# Mutating a nanobody against a bacterial plasmid stabilization protein

The target was a bacterial plasmid stabilization protein.

Target sequence: MNSAKFDPEAQAEFLSAVMYYEKCQEGLGRRFRLLVESAVQKIVESPFIYRTLKAPFRRYLLPKFPYSIIYSIEPDHIRIIAVAHNKRKPGYWSNRFQNLQKSSDK

Starting nanobody, numbered sequentially along the chain: DVQLVESGGGLVQPGGSLRLSCAASESISTYFQMAWYRQGPGEQRELVAVIYMFGRTNYADSVKGRFTISRDNAKNMVYLLMSNLRPEDTAVYYCNRGRSGPWGQGTQVTVSS

Here is the predicted structure of the unmutated complex.
């Protein structure tokens, strides 16, 4: 398992958080981005060792920031489903998984 | 599965430059990373350069300062600009979104006087 794809909503959450932290303090957004990138790298390297939520979801708890990376293990890649603030409603991202399964072959 | 087609290789003299291209069959904008690898004769495939989703890059020590990876999400293209080429850069160059196959045919770079 050597690659990851972000769901569009996860990409938006990531970008929004980076922008938020940079507005809080110059350079803080960059630190957040680097930690998320490092975390995704670790998930790709060892996808099965992090906390299992309800199948198929797993959670990586980000150090130093109140965020978690929600992901699933797909046959040929890691799917990054959410970059979720820890105080948001648990499972708010769960409906994102369904729509990927309905891709058309037309 | 995405198809990735490498091009832009050729024969160059030491000190020369080449720009490699990687055309993707689908949008690459949501991929966490895209990377260039190379495999010389009798060698294992090695990572050369990586570009992350929001633009951070990393390079093998052997190519730092000489090679530049870039991406154009609108065209679904990844590039490797190679400058100040050396004979040890001779290899087949591949692009990929990870370290696993399937691999394309690659593009041959040969640096020889």
């Amino acid at each position: 398992m050597n690659s990851a794809k972000f769901d569009p909503e996860a990409q938006a959450e990531f970008l929004s958080a980076v922008m938020y932290y940079e507005k809080c303090q110059e350079g803080l957004g960059r630190r957040f981005r680097l930690l998320v990138e490092s975390a995704v790298q670790k998930i790709v390297e060892s996808p099965f060792i992090y906390r299992t939520l309800k199948a198929p979801f797993r959670r990586y708890l980000l150090p130093k920031f109140p965020y978690s990376i929600i992901y699933s293990i797909e046959p040929d890649h890691i799917r990054i489903i959410a970059v979720a603030h820890n105080k948001r409603k648990p499972g708010y991202w769960s409906n994102r998984f369904q729509n990927l399964q309905k891709s058309s072959d037309k | 599965d995405v198809q990735l087609v490498e091009s832009g290789g050729g024969l160059v003299q030491p000190g020369g430059s080449l720009r490699l291209s990687c055309a993707a069959s689908e949008s690459i904008s949501t991929y966490f990373q895209m990377a260039w690898y190379r495999q010389g004769p009798g060698e294992q495939r090695e990572l050369v350069a990586v570009i992350y989703m929001f633009g951070r890059t990393n390079y093998a020590d052997s190519v730092k300062g000489r090679f530049t990876i870039s991406r154009d999400n609108a065209k679904n293209m990844v590039y490797l600009l190679m400058s100040n080429l050396r004979p040890e850069d001779t290899a087949v160059y591949y692009c990929n979104r990870g370290r696993s196959g399937p691999w394309g045919q690659g593009t041959q770079v040969t640096v020889s006087s």

All structures and outcomes here were predicted by a model, not measured in an experiment.

## Design 1: F32L

F32L likely favored complex formation. In CDR1, leucine kept phenylalanine's backbone hydrogen bond to target Ala4 and its packing against target Phe6, Glu37 and Val40, but stopped packing on Ala4. Binder Thr30, Met53 and Phe54 gained packing while Arg99 lost some, so the smaller side chain may have let CDR1 and CDR2 settle closer. This became the current lead.

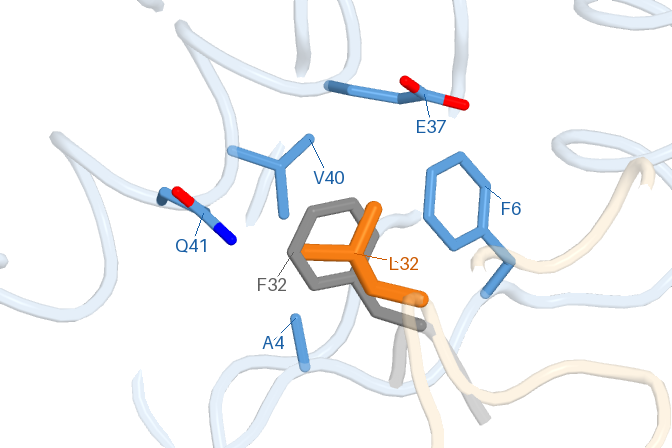
F32L beside target Ala4, Phe6, Glu37 and Val40, with the old side chain gray, the new one orange and target residues blue. In every panel, a dashed line is a polar contact in that particular model; only those that persist from model to model count as bonds in the text.

## Design 2: F54N and N96R

The model said F54N with N96R greatly weakened the interface, and it found no reliable binding arrangement. In the current lead, CDR2 Phe54 lay against target Gln11, Phe14 and Leu15, while CDR3 Asn96 only grazed target Asn2. Polar asparagine probably suited Phe54's greasy patch poorly, though the bulky arginine could also have contributed. Both were dropped.

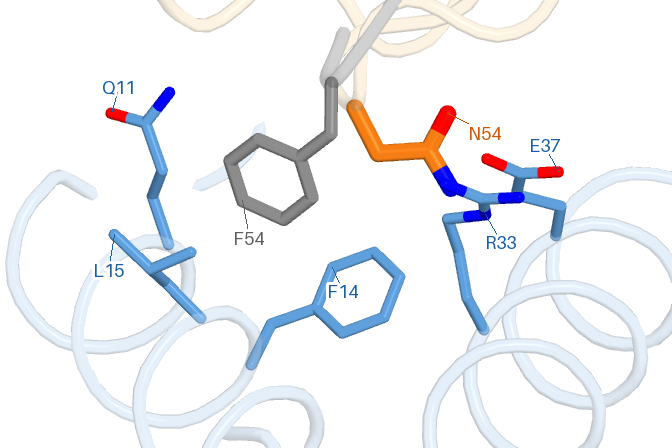
F54N laid onto the earlier design's pose, near target Gln11, Phe14 and Leu15.

## Design 3: S27Y and S100H

Computed binding for S27Y with S100H was much weaker, and neither was kept. CDR1 position 27 had no consistent target contact either way. In CDR3, Ser100 had made a backbone hydrogen bond to target Asn2, whereas histidine merely brushed target Met1 and Asn2. Losing that bond may have loosened the loop.

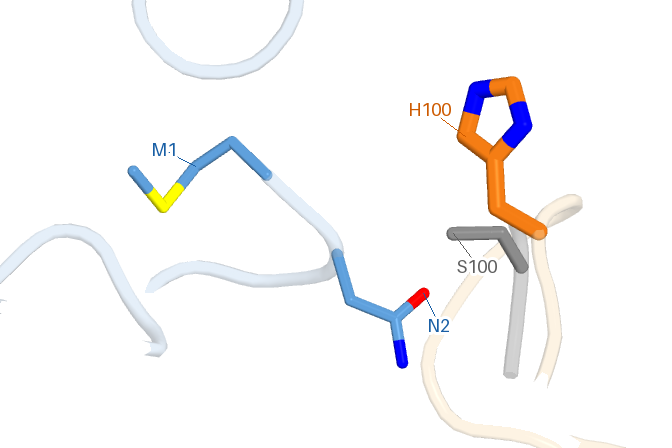
S100H beside target Met1 and Asn2.

## Design 4: Y52E and R99M

Per the model, Y52E with R99M probably lowered affinity sharply. The complex could not be placed with confidence, and the pair was discarded. CDR2 Tyr52 had rested on target Glu37, which a glutamate could repel. CDR3 Arg99 had made a backbone hydrogen bond with target Asn2, plus a salt bridge with target Glu45 that methionine could not form.

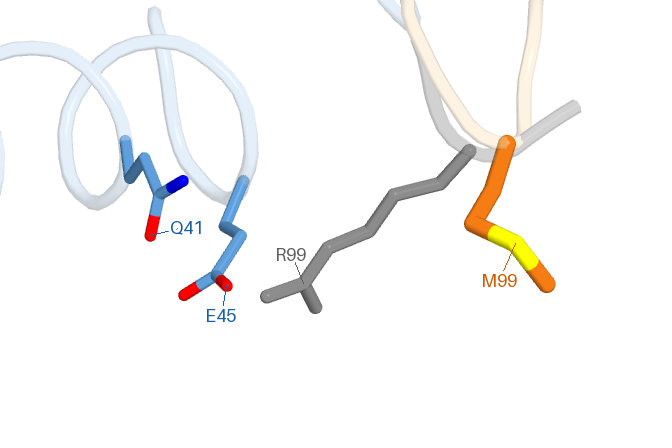
R99M laid onto the earlier design's pose, near target Gln41 and Glu45.

## Design 5: R99F and G101Q

With R99F and G101Q, the predicted interaction was badly undermined. CDR3 lost Arg99's salt bridge to target Glu45 and the backbone hydrogen bonds from both positions to target Asn2. Phenylalanine hardly reached the target, and replacing glycine may have restricted the loop's shape. The current lead stood.

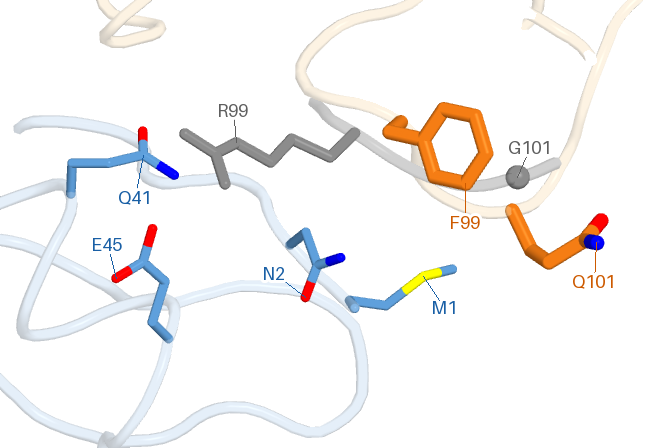
R99F and G101Q with target Asn2, Gln41 and Glu45.

## Design 6: Y31R and R99D

Y31R with R99D likely disfavored complex formation strongly, and neither was retained. No dependable pose emerged, but charge repulsion was plausible at both sites. Arginine replaced a CDR1 tyrosine that had lain against target Lys5, and aspartate replaced the binder's positive partner for target Glu45.

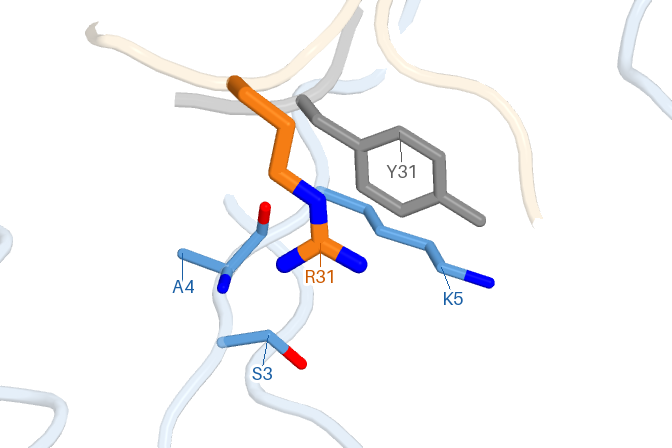
Y31R beside target Ser3, Ala4 and Lys5.

## Design 7: R56M

The model said R56M alone severely weakened the interface, leaving the binder's placement uncertain. CDR2 Arg56 had packed against target Leu34 and formed a salt bridge with target Glu37. Methionine offered length without charge, suggesting that the bridge outweighed any repulsion from nearby target Arg33. The binder kept Arg56.

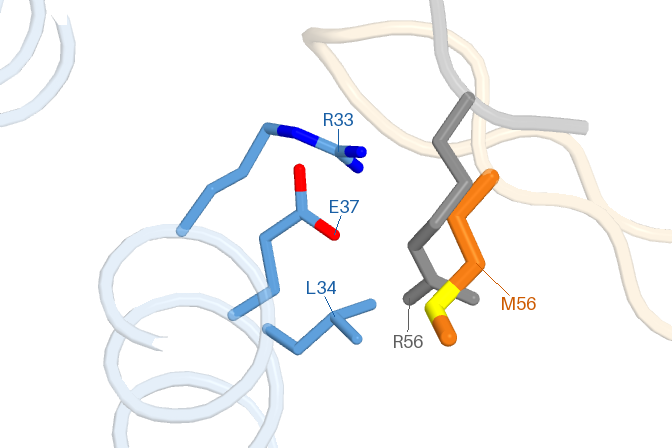
R56M beside target Arg33, Leu34 and Glu37.

## Design 8: L32Y and R99Q

For L32Y with R99Q, computed binding was far weaker, with no trustworthy pose. Tyrosine may have crowded binder Leu32's site among target Phe6, Glu37 and Val40, while glutamine removed the charge that had paired with target Glu45. Their effects could not be separated, and both were dropped.

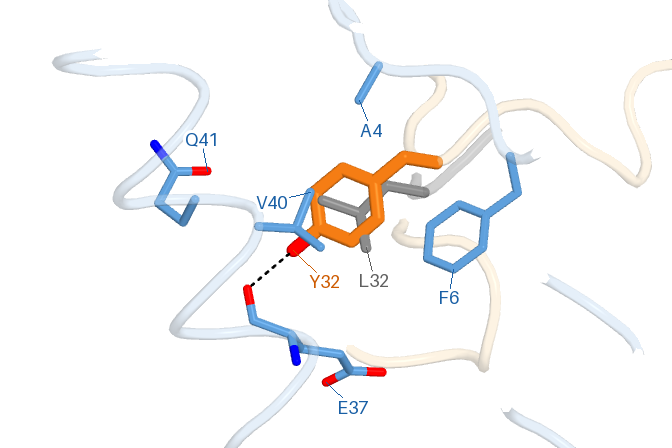
L32Y among target Ala4, Phe6, Glu37 and Val40.

## Design 9: S27D and F54Y

Per the model, S27D with F54Y probably reduced affinity greatly. Binder Tyr54 still covered target Phe14 and Leu15, reached target Arg33 and hydrogen-bonded to the backbone of target Gln11. Binder Asp27 made no lasting contact, and Thr30 lost its packing on target Phe6. These contacts did not explain so large a drop. The current lead still carried only F32L.

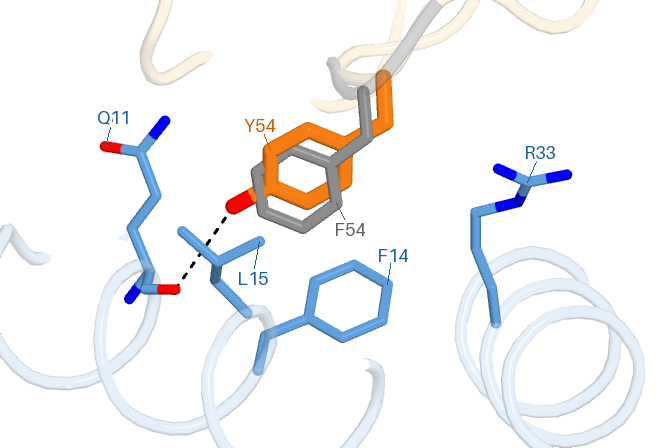
F54Y beside target Gln11, Phe14, Leu15 and Arg33.

## Design 10: F54L and R97K

With F54L and R97K, the modelled interaction was reinforced. Binder Leu54 stayed on target Phe14 and Leu15 and traded target Gln11 for Arg33, while CDR3 Lys97 packed against target Ser3 as arginine had. Binder Tyr31 also reached that serine, and binder Asn96 and Arg99 gained hydrogen bonds to target Asn2. The slimmer pair may have fitted more snugly, and both joined the current lead.

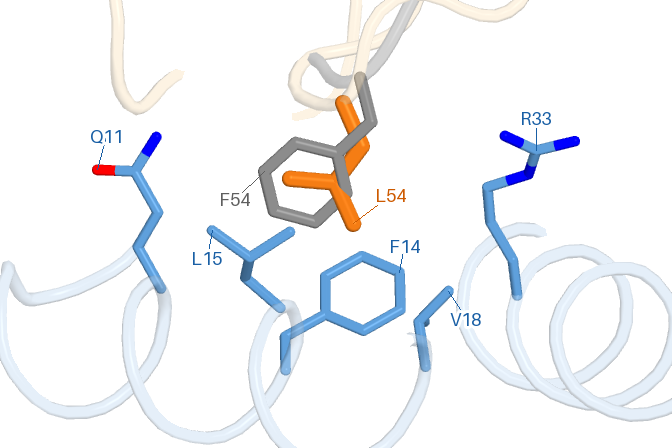
F54L beside target Gln11, Phe14, Leu15 and Arg33.

## Design 11: G98T and R99S

G98T with R99S likely disfavored complex formation. Binder Thr98 gained packing on target Ser3, but Ser99 lost arginine's contacts with target Asn2 and Gln41. Hydrogen bonds from binder Asn96 and Ser100 to target Asn2 also vanished, suggesting a looser CDR3. Neither mutation was kept.

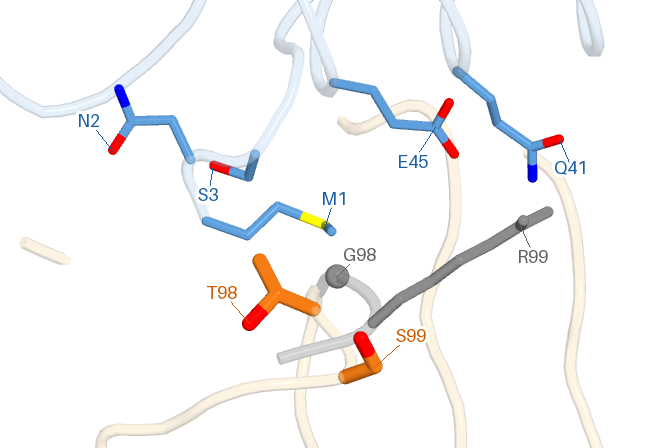
G98T and R99S with target Met1, Asn2, Ser3 and Gln41.

## Design 12: T30V

The model said T30V left the interface about as strong as before. This CDR1 position kept its backbone hydrogen bond with target Phe6, while its packing shifted from Phe6 to target Lys5, which also gained a salt bridge with binder Glu26. Threonine's hydroxyl seemed dispensable, but the current lead was unchanged.

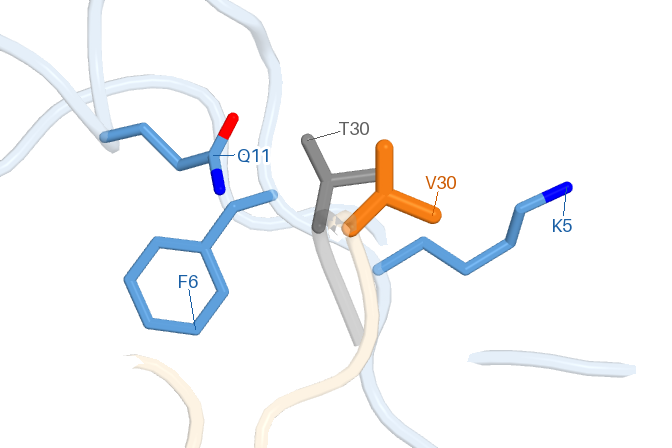
T30V beside target Lys5, Phe6 and Gln11.

## Design 13: R56L and G98R

Computed binding for R56L with G98R was much weaker, and no convincing complex formed. As in design 7, a hydrophobic replacement for binder Arg56 could not pair with target Glu37. Binder Gly98 had scarcely met target Asn2, but arginine there might have distorted CDR3. Both were discarded.

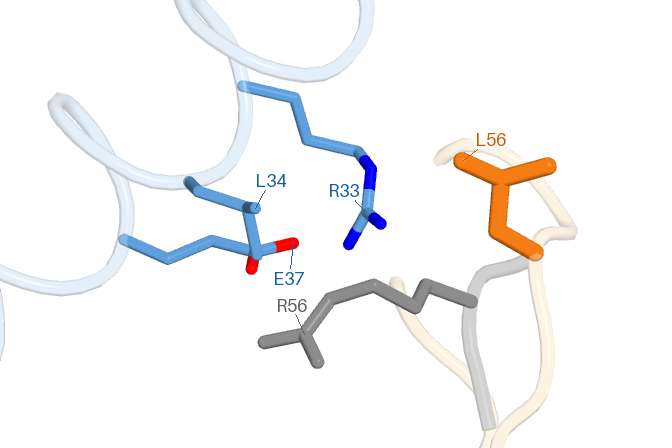
R56L beside target Arg33, Leu34 and Glu37.

## Design 14: T30S and M53I

Per the model, T30S with M53I probably boosted affinity, and both entered the current lead. Binder Ser30 kept the backbone bond to target Phe6 without the packing, and CDR2 Ile53 touched target Phe6, Gln11 and Phe14 as methionine had. Binder Gly101 gained a backbone hydrogen bond to target Asn2, while binder Ser29 and Arg99 lost theirs to target Gln11 and Asn2, respectively. Stiffer, branched isoleucine may have helped, but the contacts did not clearly explain the gain.

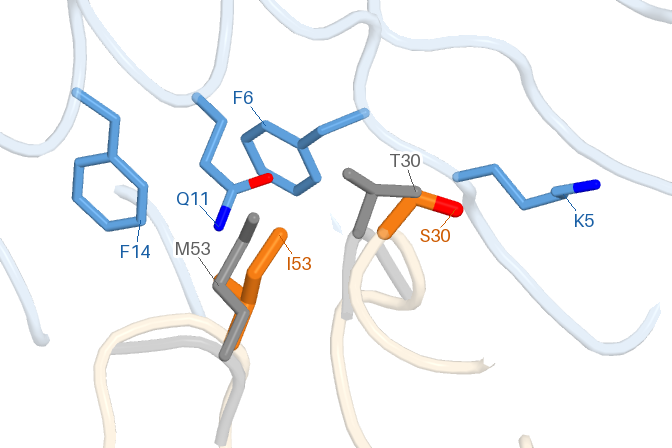
T30S and M53I with target Lys5, Phe6, Gln11 and Phe14.

## Design 15: L54F and K97R

With L54F and K97R, which reversed design 10, the predicted interaction was heavily undermined. Yet binder Phe54 regained target Gln11, and binder Arg97 added a hydrogen bond to target Ser3, so the contacts did not account for the loss. The current lead kept Leu54 and Lys97, again preferred as a pair.

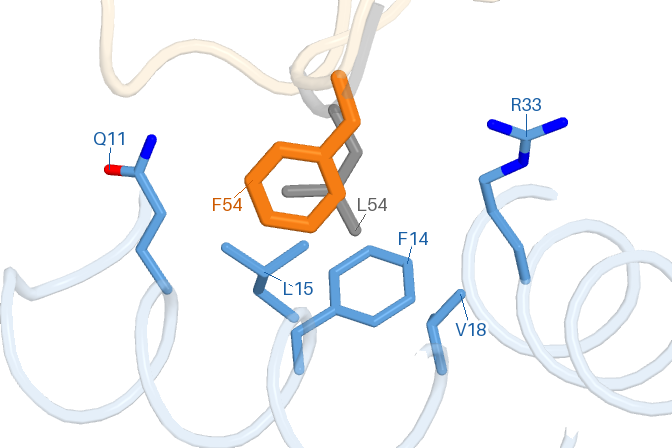
L54F beside target Gln11, Phe14 and Leu15.

## Design 16: Y52I and K97Y

Y52I with K97Y likely disfavored complex formation by a wide margin. The new side chains still met target Glu37 and Ser3, respectively, but binder Leu32 lost contact with target Glu37, and binder Arg99 with target Gln41. Altered shapes may have shifted the fit, although gains at target Asn2 and Arg33 left the cause unclear. Neither was adopted.

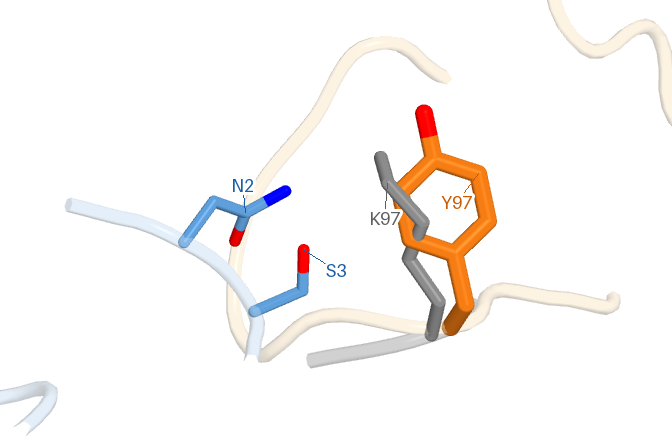
K97Y beside target Asn2 and Ser3.

## Design 17: S30M and R56H

The model said S30M with R56H left interface strength roughly unchanged, so the current lead stood. Binder Met30 kept the backbone bond to target Phe6 and reached target Pro8. Binder His56 gave up target Leu34 and the Glu37 salt bridge, but hydrogen-bonded to target Arg33 where like charges had sat together. That exchange, or methionine's added packing, may have offset the loss.

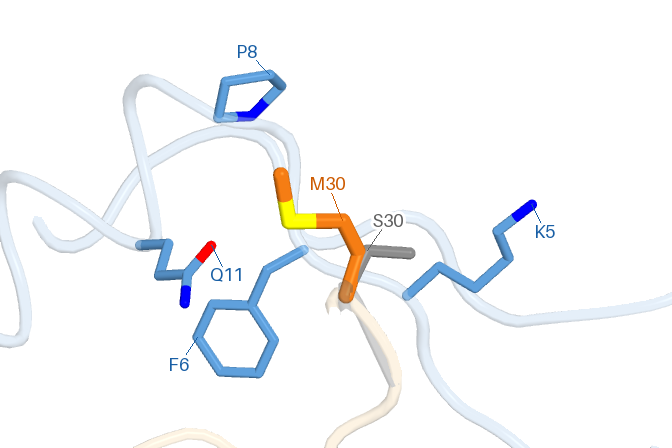
S30M beside target Lys5, Phe6 and Pro8.

## The final nanobody and what the predictions favored

Design 14 was the best overall, carrying T30S, F32L, M53I, F54L and R97K, and was predicted to be far better than the starting nanobody.

Final sequence: DVQLVESGGGLVQPGGSLRLSCAASESISSYLQMAWYRQGPGEQRELVAVIYILGRTNYADSVKGRFTISRDNAKNMVYLLMSNLRPEDTAVYYCNKGRSGPWGQGTQVTVSS

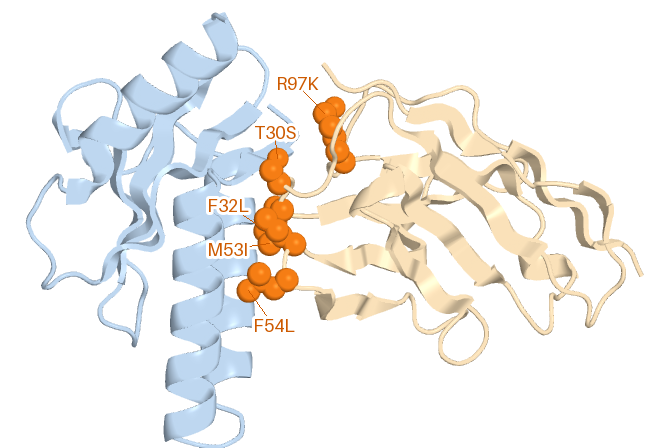
The final complex, with the target pale blue, the binder pale orange and side chains that differ from the start as orange spheres.

The predictions favored an aliphatic core on the binder: Leu32 against target Phe6 and Val40, Ile53 against target Phe6, Gln11 and Phe14, and Leu54 against target Phe14 and Leu15. Backbone hydrogen bonds from binder positions 30 and 32 held the target's strand, and position 30 tolerated varied side chains.

Around that core, they favored binder Tyr31 on target Ser3 and Lys5, and binder Tyr52 and Arg56 on target Glu37. Position 56 appeared to need a polar partner for the target's helix, with histidine tolerated alongside S30M. CDR3 did best with Lys97, Arg99 and small residues at 98, 100 and 101, near the target's N-terminus.

The changes to avoid, inferred mostly from paired mutations, were aromatics at binder positions 32 and 54, asparagine at 54, hydrophobic residues at 56, replacement of Arg99, and charges matching target Lys5, Glu37 or Glu45 placed beside them.